The target is a transcriptional regulator.

Target sequence: MEKLTIQEEEVMLYIWSIGDCFVKEIVSKFPDPKPPYTTVASIVNNLKRKGYVAAQRFGNTYQYTPLIKQSEYKRTFMGGVVQNYFANSYKEMVSFFAKEQKISADDLKDIINLIEKGKEK

Starting binder: MSEEVREALKKDDLTPEEYGELMWLSFKAEDADLLKEVMKVSYERLGDDEKFKEVMISAGFDISHEIRKTGKLTDKLRAMFKALLAFLLALQ

Computed backbone of the complex, before any changes:
């Protein structure tokens, strides 16, 4: 799953909210002042290239369909955020678990191992 | 906003979506103790680790997205986000 820029992510979030859609519909979701049609179209083409949407020809334009579920994208994104965050905040993680007392010592050991593996990536 | 979340949390028949909304509202109120309370209560009441994990992922993404768009990360917001991420890591 290729990473998205913040602009690509924002457009993809709109596409998930609409479903099968046209670029004009995506533009209409933006607050005023709206971005140019061609700017949004370029971003959608990047999403297509990255495998997030498929295009189907409808006359002189294209309809775009999500290929990746929003829940799968969010899960992958948050997995990366968790790994990167705890790699740099190990002491805070230990303090949180000691305070909340929901996690066993073995669970903490496994979490630490995951953080160290994330650092290699 | 914190008082409204605490009142809503007294109901024991909230849906997963409603718990996610309370987490989001707790974050917007910058109330770290309330966010922790909502996470703990929803974990206990939902009783389904997969449903709870999905709620936490969705709330965490929305929070992360807001931070990235606004660029606002106070010490309270950082602590609140840390608490959510630690819980997610514990759930795997």
């Amino acid at each position: 799953m290729e990473k998205l820029t913040i602009q690509e992510e924002e457009v993809m979030l709109y596409i998930w909210s609409i479903g099968d859609c046209f670029v004009k519909e995506i533009v209409s979701k933006f607050p005023d002042p709206k971005p140019p049609y061609t700017t949004v179209a370029s971003i959608v083409n990047n999403l297509k290239r990255k495998g997030y949407v498929a295009a189907q020809r409808f006359g002189n334009t294209y309809q775009y369909t999500p290929l990746i579920k929003q829940s799968e994208y969010k899960r992958t994104f948050m997995g990366g955020v968790v790994q990167n965050y705890f790699a740099n905040s190990y002491k805070e993680m230990v303090s949180f678990f000691a305070k909340e007392q929901k996690i066993s010592a073995d669970d903490l050991k496994d979490i630490i191992n995951l953080i160290e593996k994330g650092k290699e990536k | 906003m914190s008082e409204e979340v605490r009142e809503a949390l007294k109901k024991d028949d909230l849906t997963p979506e409603e718990y996610g909304e309370l987490m989001w509202l707790s974050f917007k109120a910058e109330d770290a103790d309330l966010l922790k309370e909502v996470m703990k209560v929803s974990y206990e009441r939902l009783g389904d680790d997969e449903k709870f994990k999905e709620v936490m992922i969705s709330a965490g993404f929305d929070i992360s997205h807001e931070i990235r768009k606004t660029g606002k990360l106070t010490d309270k917001l950082r602590a609140m986000f840390k608490a959510l991420l630690a819980f997610l890591l514990a759930l795997q």

All structures and binding outcomes here are predictions, with no experimental measurements behind them.

## Mutant 1: F61S

On the binder's fourth helix, F61 nestles among the target's E9, L13, Y73, K74, F77 and M78. The F61S mutant is built from the starting design, our initial template, and is predicted to be a far weaker binder. It cannot be placed reliably on the target, probably because serine leaves a largely hydrophobic pocket empty. F61 stays.

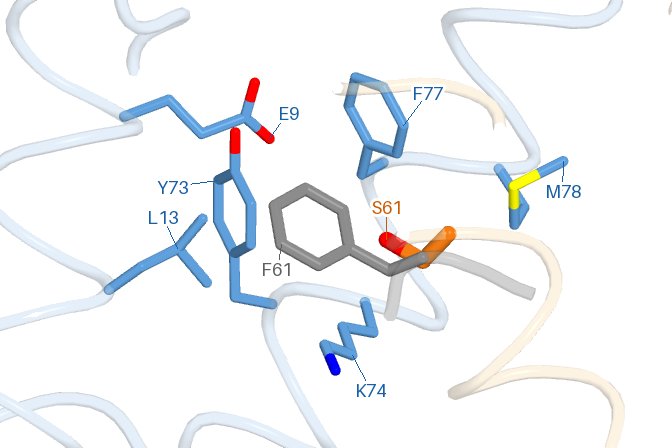
F61S among target E9, L13, Y73, K74, F77 and M78, with the old side chain gray, the new one orange and target residues blue. Only one of the repeated predictions is pictured each time, with dashes for its possible hydrogen bonds; the text goes by what most predictions agree on, which may be fewer bonds.

## Mutant 2: F87M

Binder F87, on the fifth helix, has no consistent contact with the target. Should F87M be adopted, the target is expected to be held about equally tightly. M87 reaches target I111 and the binder shifts, bringing its F81 against target M78 while its D62 loses a salt bridge to target K74. The gains and loss may cancel, and the edit is not kept.

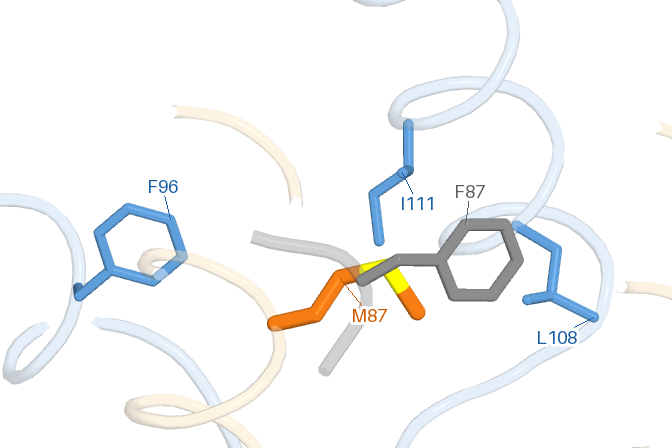
F87M with target F96, L108 and I111.

## Mutant 3: A86F

Also on the fifth helix, binder A86 touches target F97. Computationally, the binder carrying A86F binds favorably compared with the template. The new ring meets M93 and the target's own F86 instead, and likely covers this hydrophobic patch better than a methyl group can. A86F joins the template.

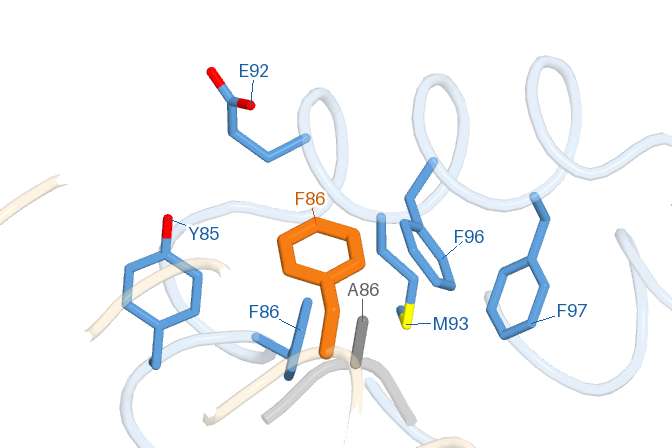
A86F with target Y85, F86, E92, M93, F96 and F97.

## Mutant 4: F61E

This edit puts an acid in place of the binder ring lying against target L13, Y73, K74, F77 and M78. In the predictions, F61E behaves as a severely compromised binder. No dependable binding mode emerges. Burying a charge among nonpolar groups and near target E9 presumably costs more than K74 could repay, and the edit is dropped.

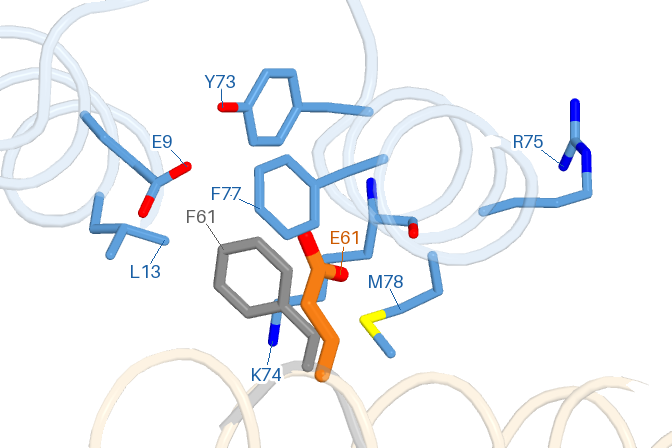
F61E laid onto the earlier pose, with target residues including E9, L13, K74 and F77.

## Mutant 5: E54S+F61Y+R68V+F86M

In the template, E54 grazes target S71, F61 fills its pocket, and F86 touches target F86 and M93. Binder R68 lies along target I6 and F77 and forms a salt bridge with E9. Against the target, the combined mutant is predicted to perform far worse than the template. Its placement is too uncertain to read contacts from. Several interactions may be lost together, so no single edit takes the blame, and none is kept.

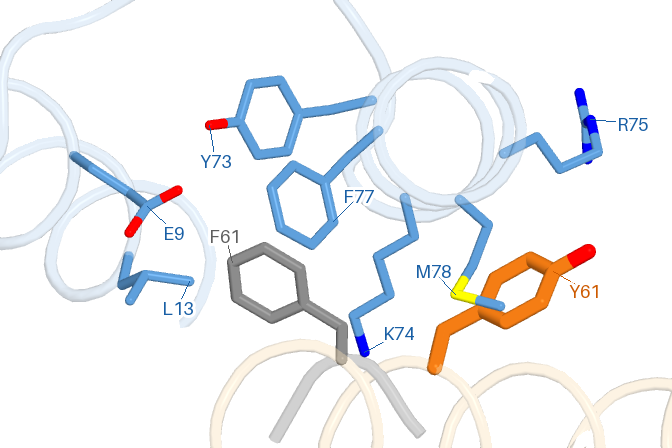
F61Y with target residues including L13, Y73, F77 and M78.

## Mutant 6: G60T

Binder G60, in the fourth helix, only brushes target M78. Adding G60T is predicted to make binding tighter. T60 still makes only light contact with M78. Elsewhere, binder H65 gains contact with target I6 and E10, and binder F86 loses target M93. These contacts don't clearly explain the gain, though replacing a flexible glycine may steady the helix. G60T is carried forward.

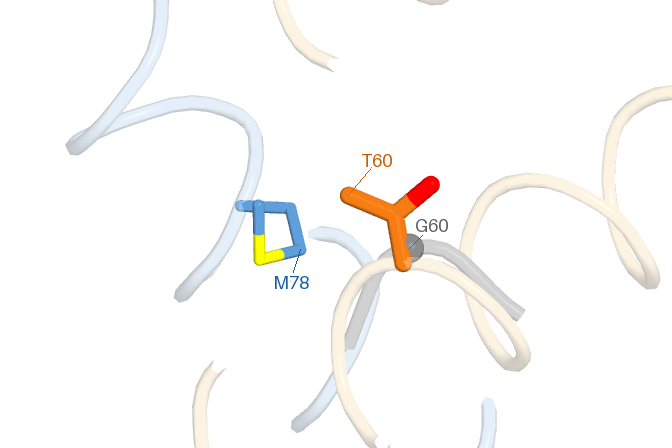
G60T beside target M78.

## Mutant 7: F61W

Here a larger aromatic replaces binder F61, whose contacts run from target E9 and L13 across to F77 and M78. Built from the updated template, F61W is computed to be the weaker binder. Tryptophan keeps the pocket contacts except E9, while binder H65 gains a hydrogen bond to target E10 and binder F86 regains target M93. The pocket seems to admit the bulkier ring but fit phenylalanine better, so F61 remains.

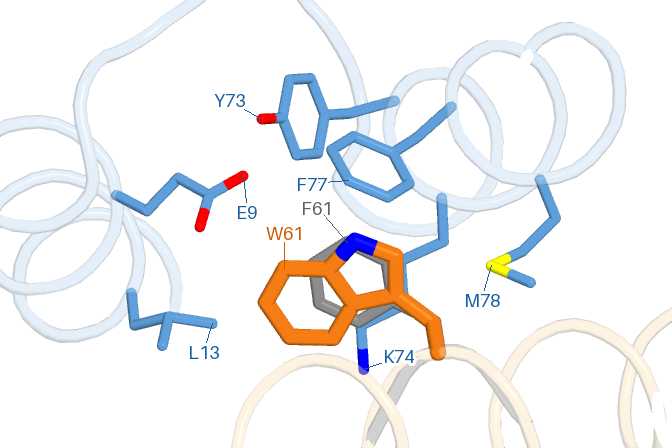
F61W with target E9, L13, Y73, K74, F77 and M78, the old binder laid onto the new pose.

## Mutant 8: T60G+K82Y+L85K+F86Q

Binder T60 and K82 lightly touch target M78 and Y85, respectively, while binder L85 and F86 rest on target Y85 and F86. Should these edits be adopted, the target is expected to be held much more weakly. No trustworthy pose is found. Polar side chains at 85 and 86 plausibly spoil the hydrophobic contact, and the helpful G60T is undone, but the effects can't be separated. The template stands.

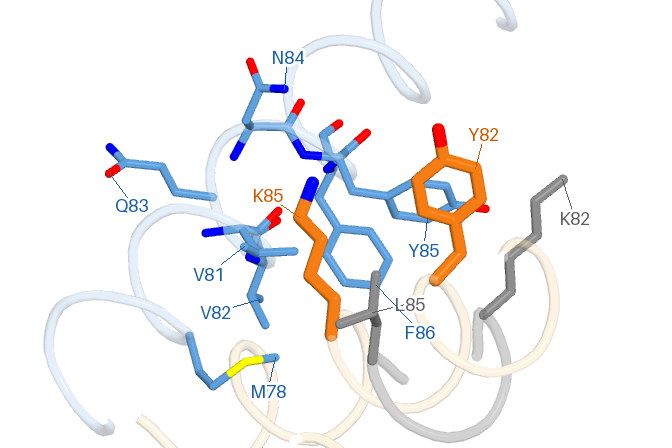
K82Y and L85K laid onto the earlier pose, with target residues including V81, V82, Y85 and F86.

## Mutant 9: S58A

On the fourth helix, binder S58 forms a hydrogen bond with target K74. Computationally, the binder carrying S58A binds very unfavorably compared with the template. Alanine only skims K74, although binder I57 now leans on that lysine. The added packing apparently can't replace a hydroxyl that accepts a hydrogen bond from the charged amine. S58 is retained.

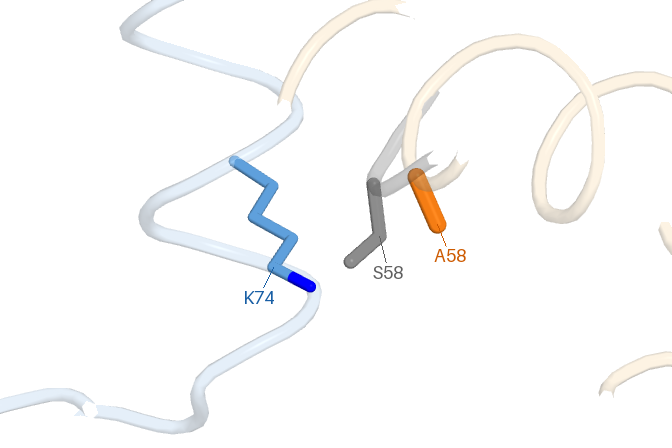
S58A beside target K74, the old binder laid onto the new pose.

## Mutant 10: A32K+Y43E+K51R+H65F

Binder A32 and Y43, on the third helix, and K51, on the fourth, make no lasting target contact. Binder H65 touches target I6, E9, E10 and L13, with a hydrogen bond to E9. As modelled, the mutant behaves as a greatly improved binder. F65 lies against I6, E10 and L13 without that bond, and the other new residues stay off the interface. Better nonpolar packing is a plausible cause, but this mutant alone can't assign credit. All four edits enter the template.

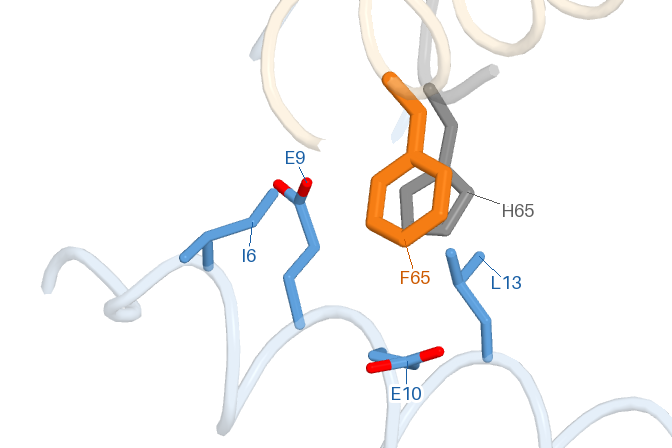
H65F with target I6, E9, E10 and L13.

## Mutant 11: S42A+K53R+F65Y+K82Y

Binder S42 and K53 have no regular target partner, F65 covers target I6, E10 and L13, and binder K82 now forms a salt bridge with target E92. Against the target, this mutant is predicted to perform much worse than the template.

Y65 touches target I6, E9 and L13, and Y82 trades the salt bridge for target F97. The pose moves: binder R78 and F86 reach target K102 and M93, but binder L85, F86 and L88 leave target Y85, F86 and V82. Unseating the fifth helix may explain the loss, though the edit responsible is unclear. None is kept.

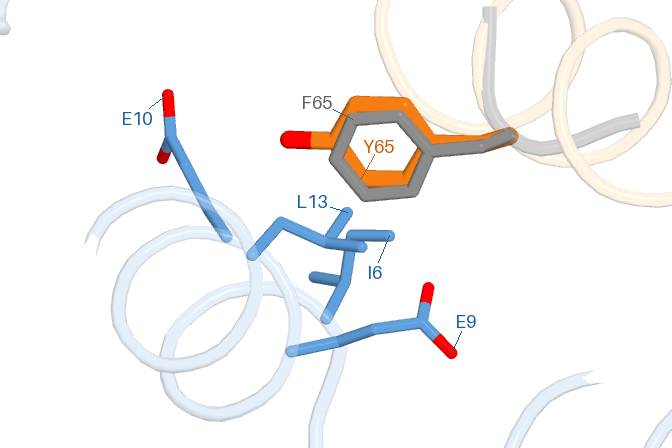
F65Y with target I6, E9, E10 and L13, the old binder laid onto the new pose.

## Mutant 12: E54D

Early in the fourth helix, binder E54 rests against target S71 and pairs with R75. Adding E54D should make predicted binding about the same. The shorter acid loses S71 but keeps the salt bridge, suggesting that the S71 contact contributes little. The template keeps E54.

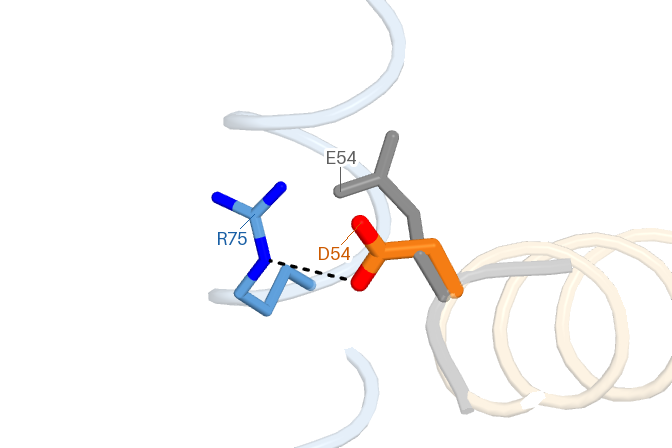
E54D beside target R75, the old binder laid onto the new pose.

## Mutant 13: R68K

Binder R68 combines a salt bridge to target E9 with packing against I6 and F77. The R68K mutant, built from the same template, is by far the weaker binder in the predictions. Lysine preserves the salt bridge but loses the packing. Arginine's broad, flat guanidinium group probably supplies a fit that charge alone cannot, and R68 stays.

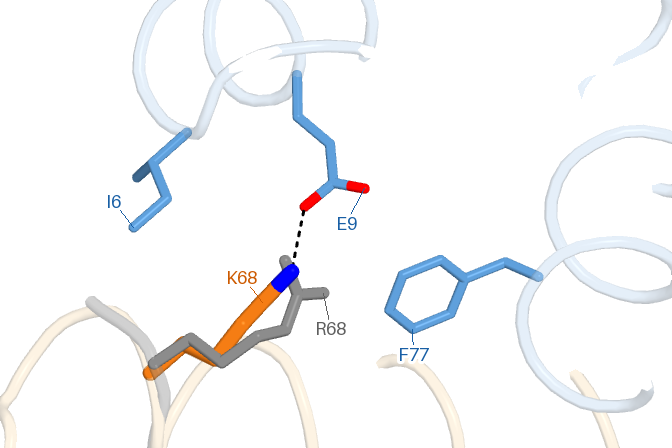
R68K with target I6, E9 and F77.

## Mutant 14: F65M

This edit replaces the binder ring on target I6, E10 and L13 with a flexible chain. Should F65M be adopted, the target is expected to be held far more weakly. M65 contacts target F77 instead, and the binder shifts. Its I57 and L89 gain target K74 and V82, but its F61 loses target E9, its R68 loses target F77, and its K69 loses a salt bridge to target E10. Hydrophobicity without the ring's shape seems insufficient, and the edit is dropped.

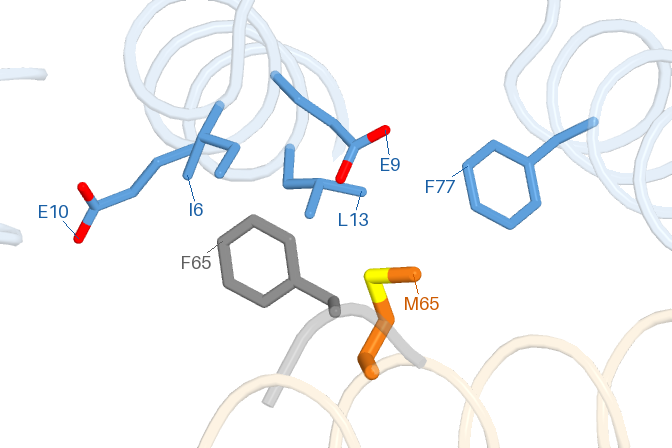
F65M with target I6, E9, E10, L13 and F77.

## Mutant 15: F65H

Binder F65, against target I6, E10 and L13, returns to histidine while K32, E43 and R51 remain. Computationally, the binder carrying F65H binds unfavorably compared with the template. H65 hydrogen-bonds to target E9 and touches E10 and L13 but misses I6, and binder K69 loses its salt bridge to E10. This reversal credits phenylalanine with at least part of mutant 10's gain, suggesting that nonpolar coverage outweighs the hydrogen bond. F65 is retained.

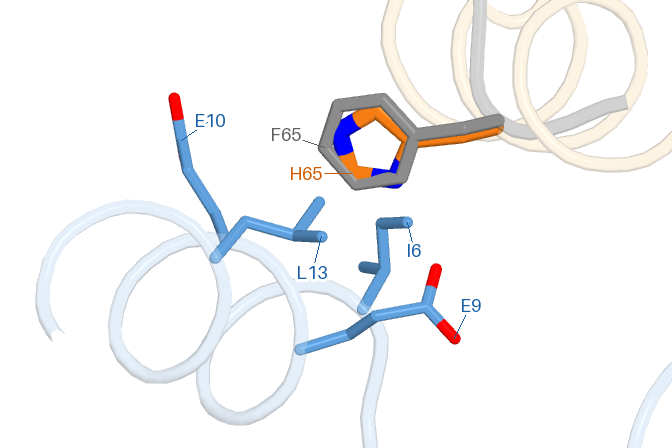
F65H with target I6, E9, E10 and L13, the old binder laid onto the new pose.

## Mutant 16: D62E

Binder D62, next to F61, forms a salt bridge with target K74. In the model, D62E behaves as a badly compromised binder. The bridge survives, but the pose changes, with binder L89 gaining target V82 and binder L85 losing target V81. The extra methylene may keep the charges paired only at the cost of a poorer overall fit. D62 stays.

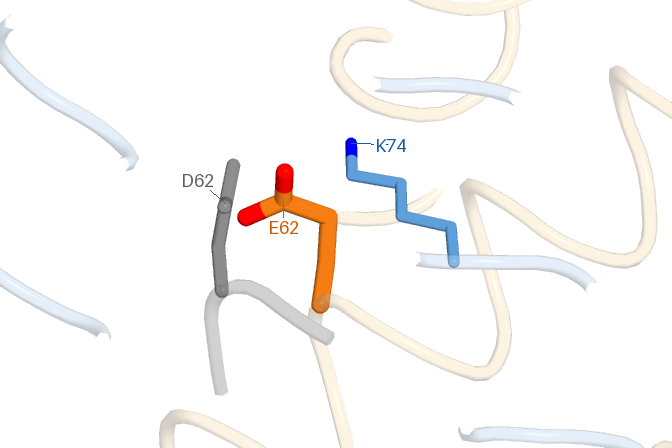
D62E beside target K74.

## The final design and what the target wants

The best design is mutant 10, which carries A32K+Y43E+K51R+G60T+H65F+A86F and is predicted to bind far better than the start, with a confidently modelled interface.

Final binder: MSEEVREALKKDDLTPEEYGELMWLSFKAEDKDLLKEVMKVSEERLGDDERFKEVMISATFDISFEIRKTGKLTDKLRAMFKALLFFLLALQ

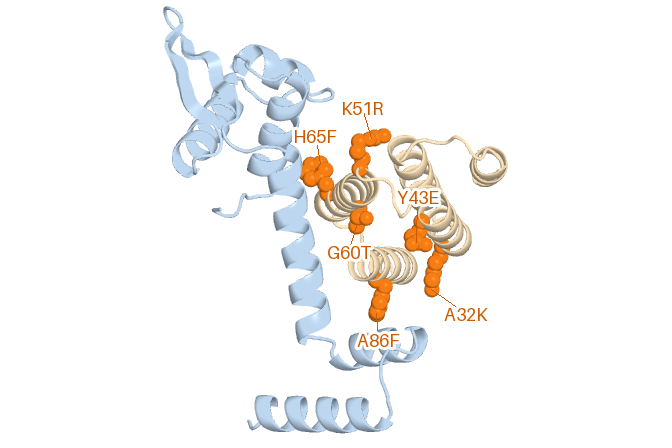
The final complex, with the target pale blue, the binder pale orange and side chains that differ from the start as orange spheres.

The predictions favor an interface carried by the binder's fourth and fifth helices. On the fourth, they favor phenylalanine at 61, in the pocket lined by target L13, Y73, F77 and M78, and again at 65, over target I6, E10 and L13. Threonine is preferred to glycine at 60. The surrounding polar residues appear to need shape as well as chemistry: serine at 58 and aspartate at 62 for target K74, and arginine at 68 for target E9, I6 and F77. Binder K69 pairs with target E10, and either acid at 54 serves target R75.

On the fifth helix, the predictions favor a hydrophobic face. In the final model, binder F86 meets target F86, E92 and F96, while binder F81, L85, L88 and L89 cover target M78, V81, V82, Y85 and F86. Binder K82 adds a salt bridge to target E92.

The changes to avoid, by these predictions, are small, charged or oversized residues at 61, methionine or histidine at 65, and the seemingly conservative S58A, D62E and R68K. Tyrosine at 61, 65 or 82 and polar residues at 85 and 86 are also suspect, though they appear only alongside other edits.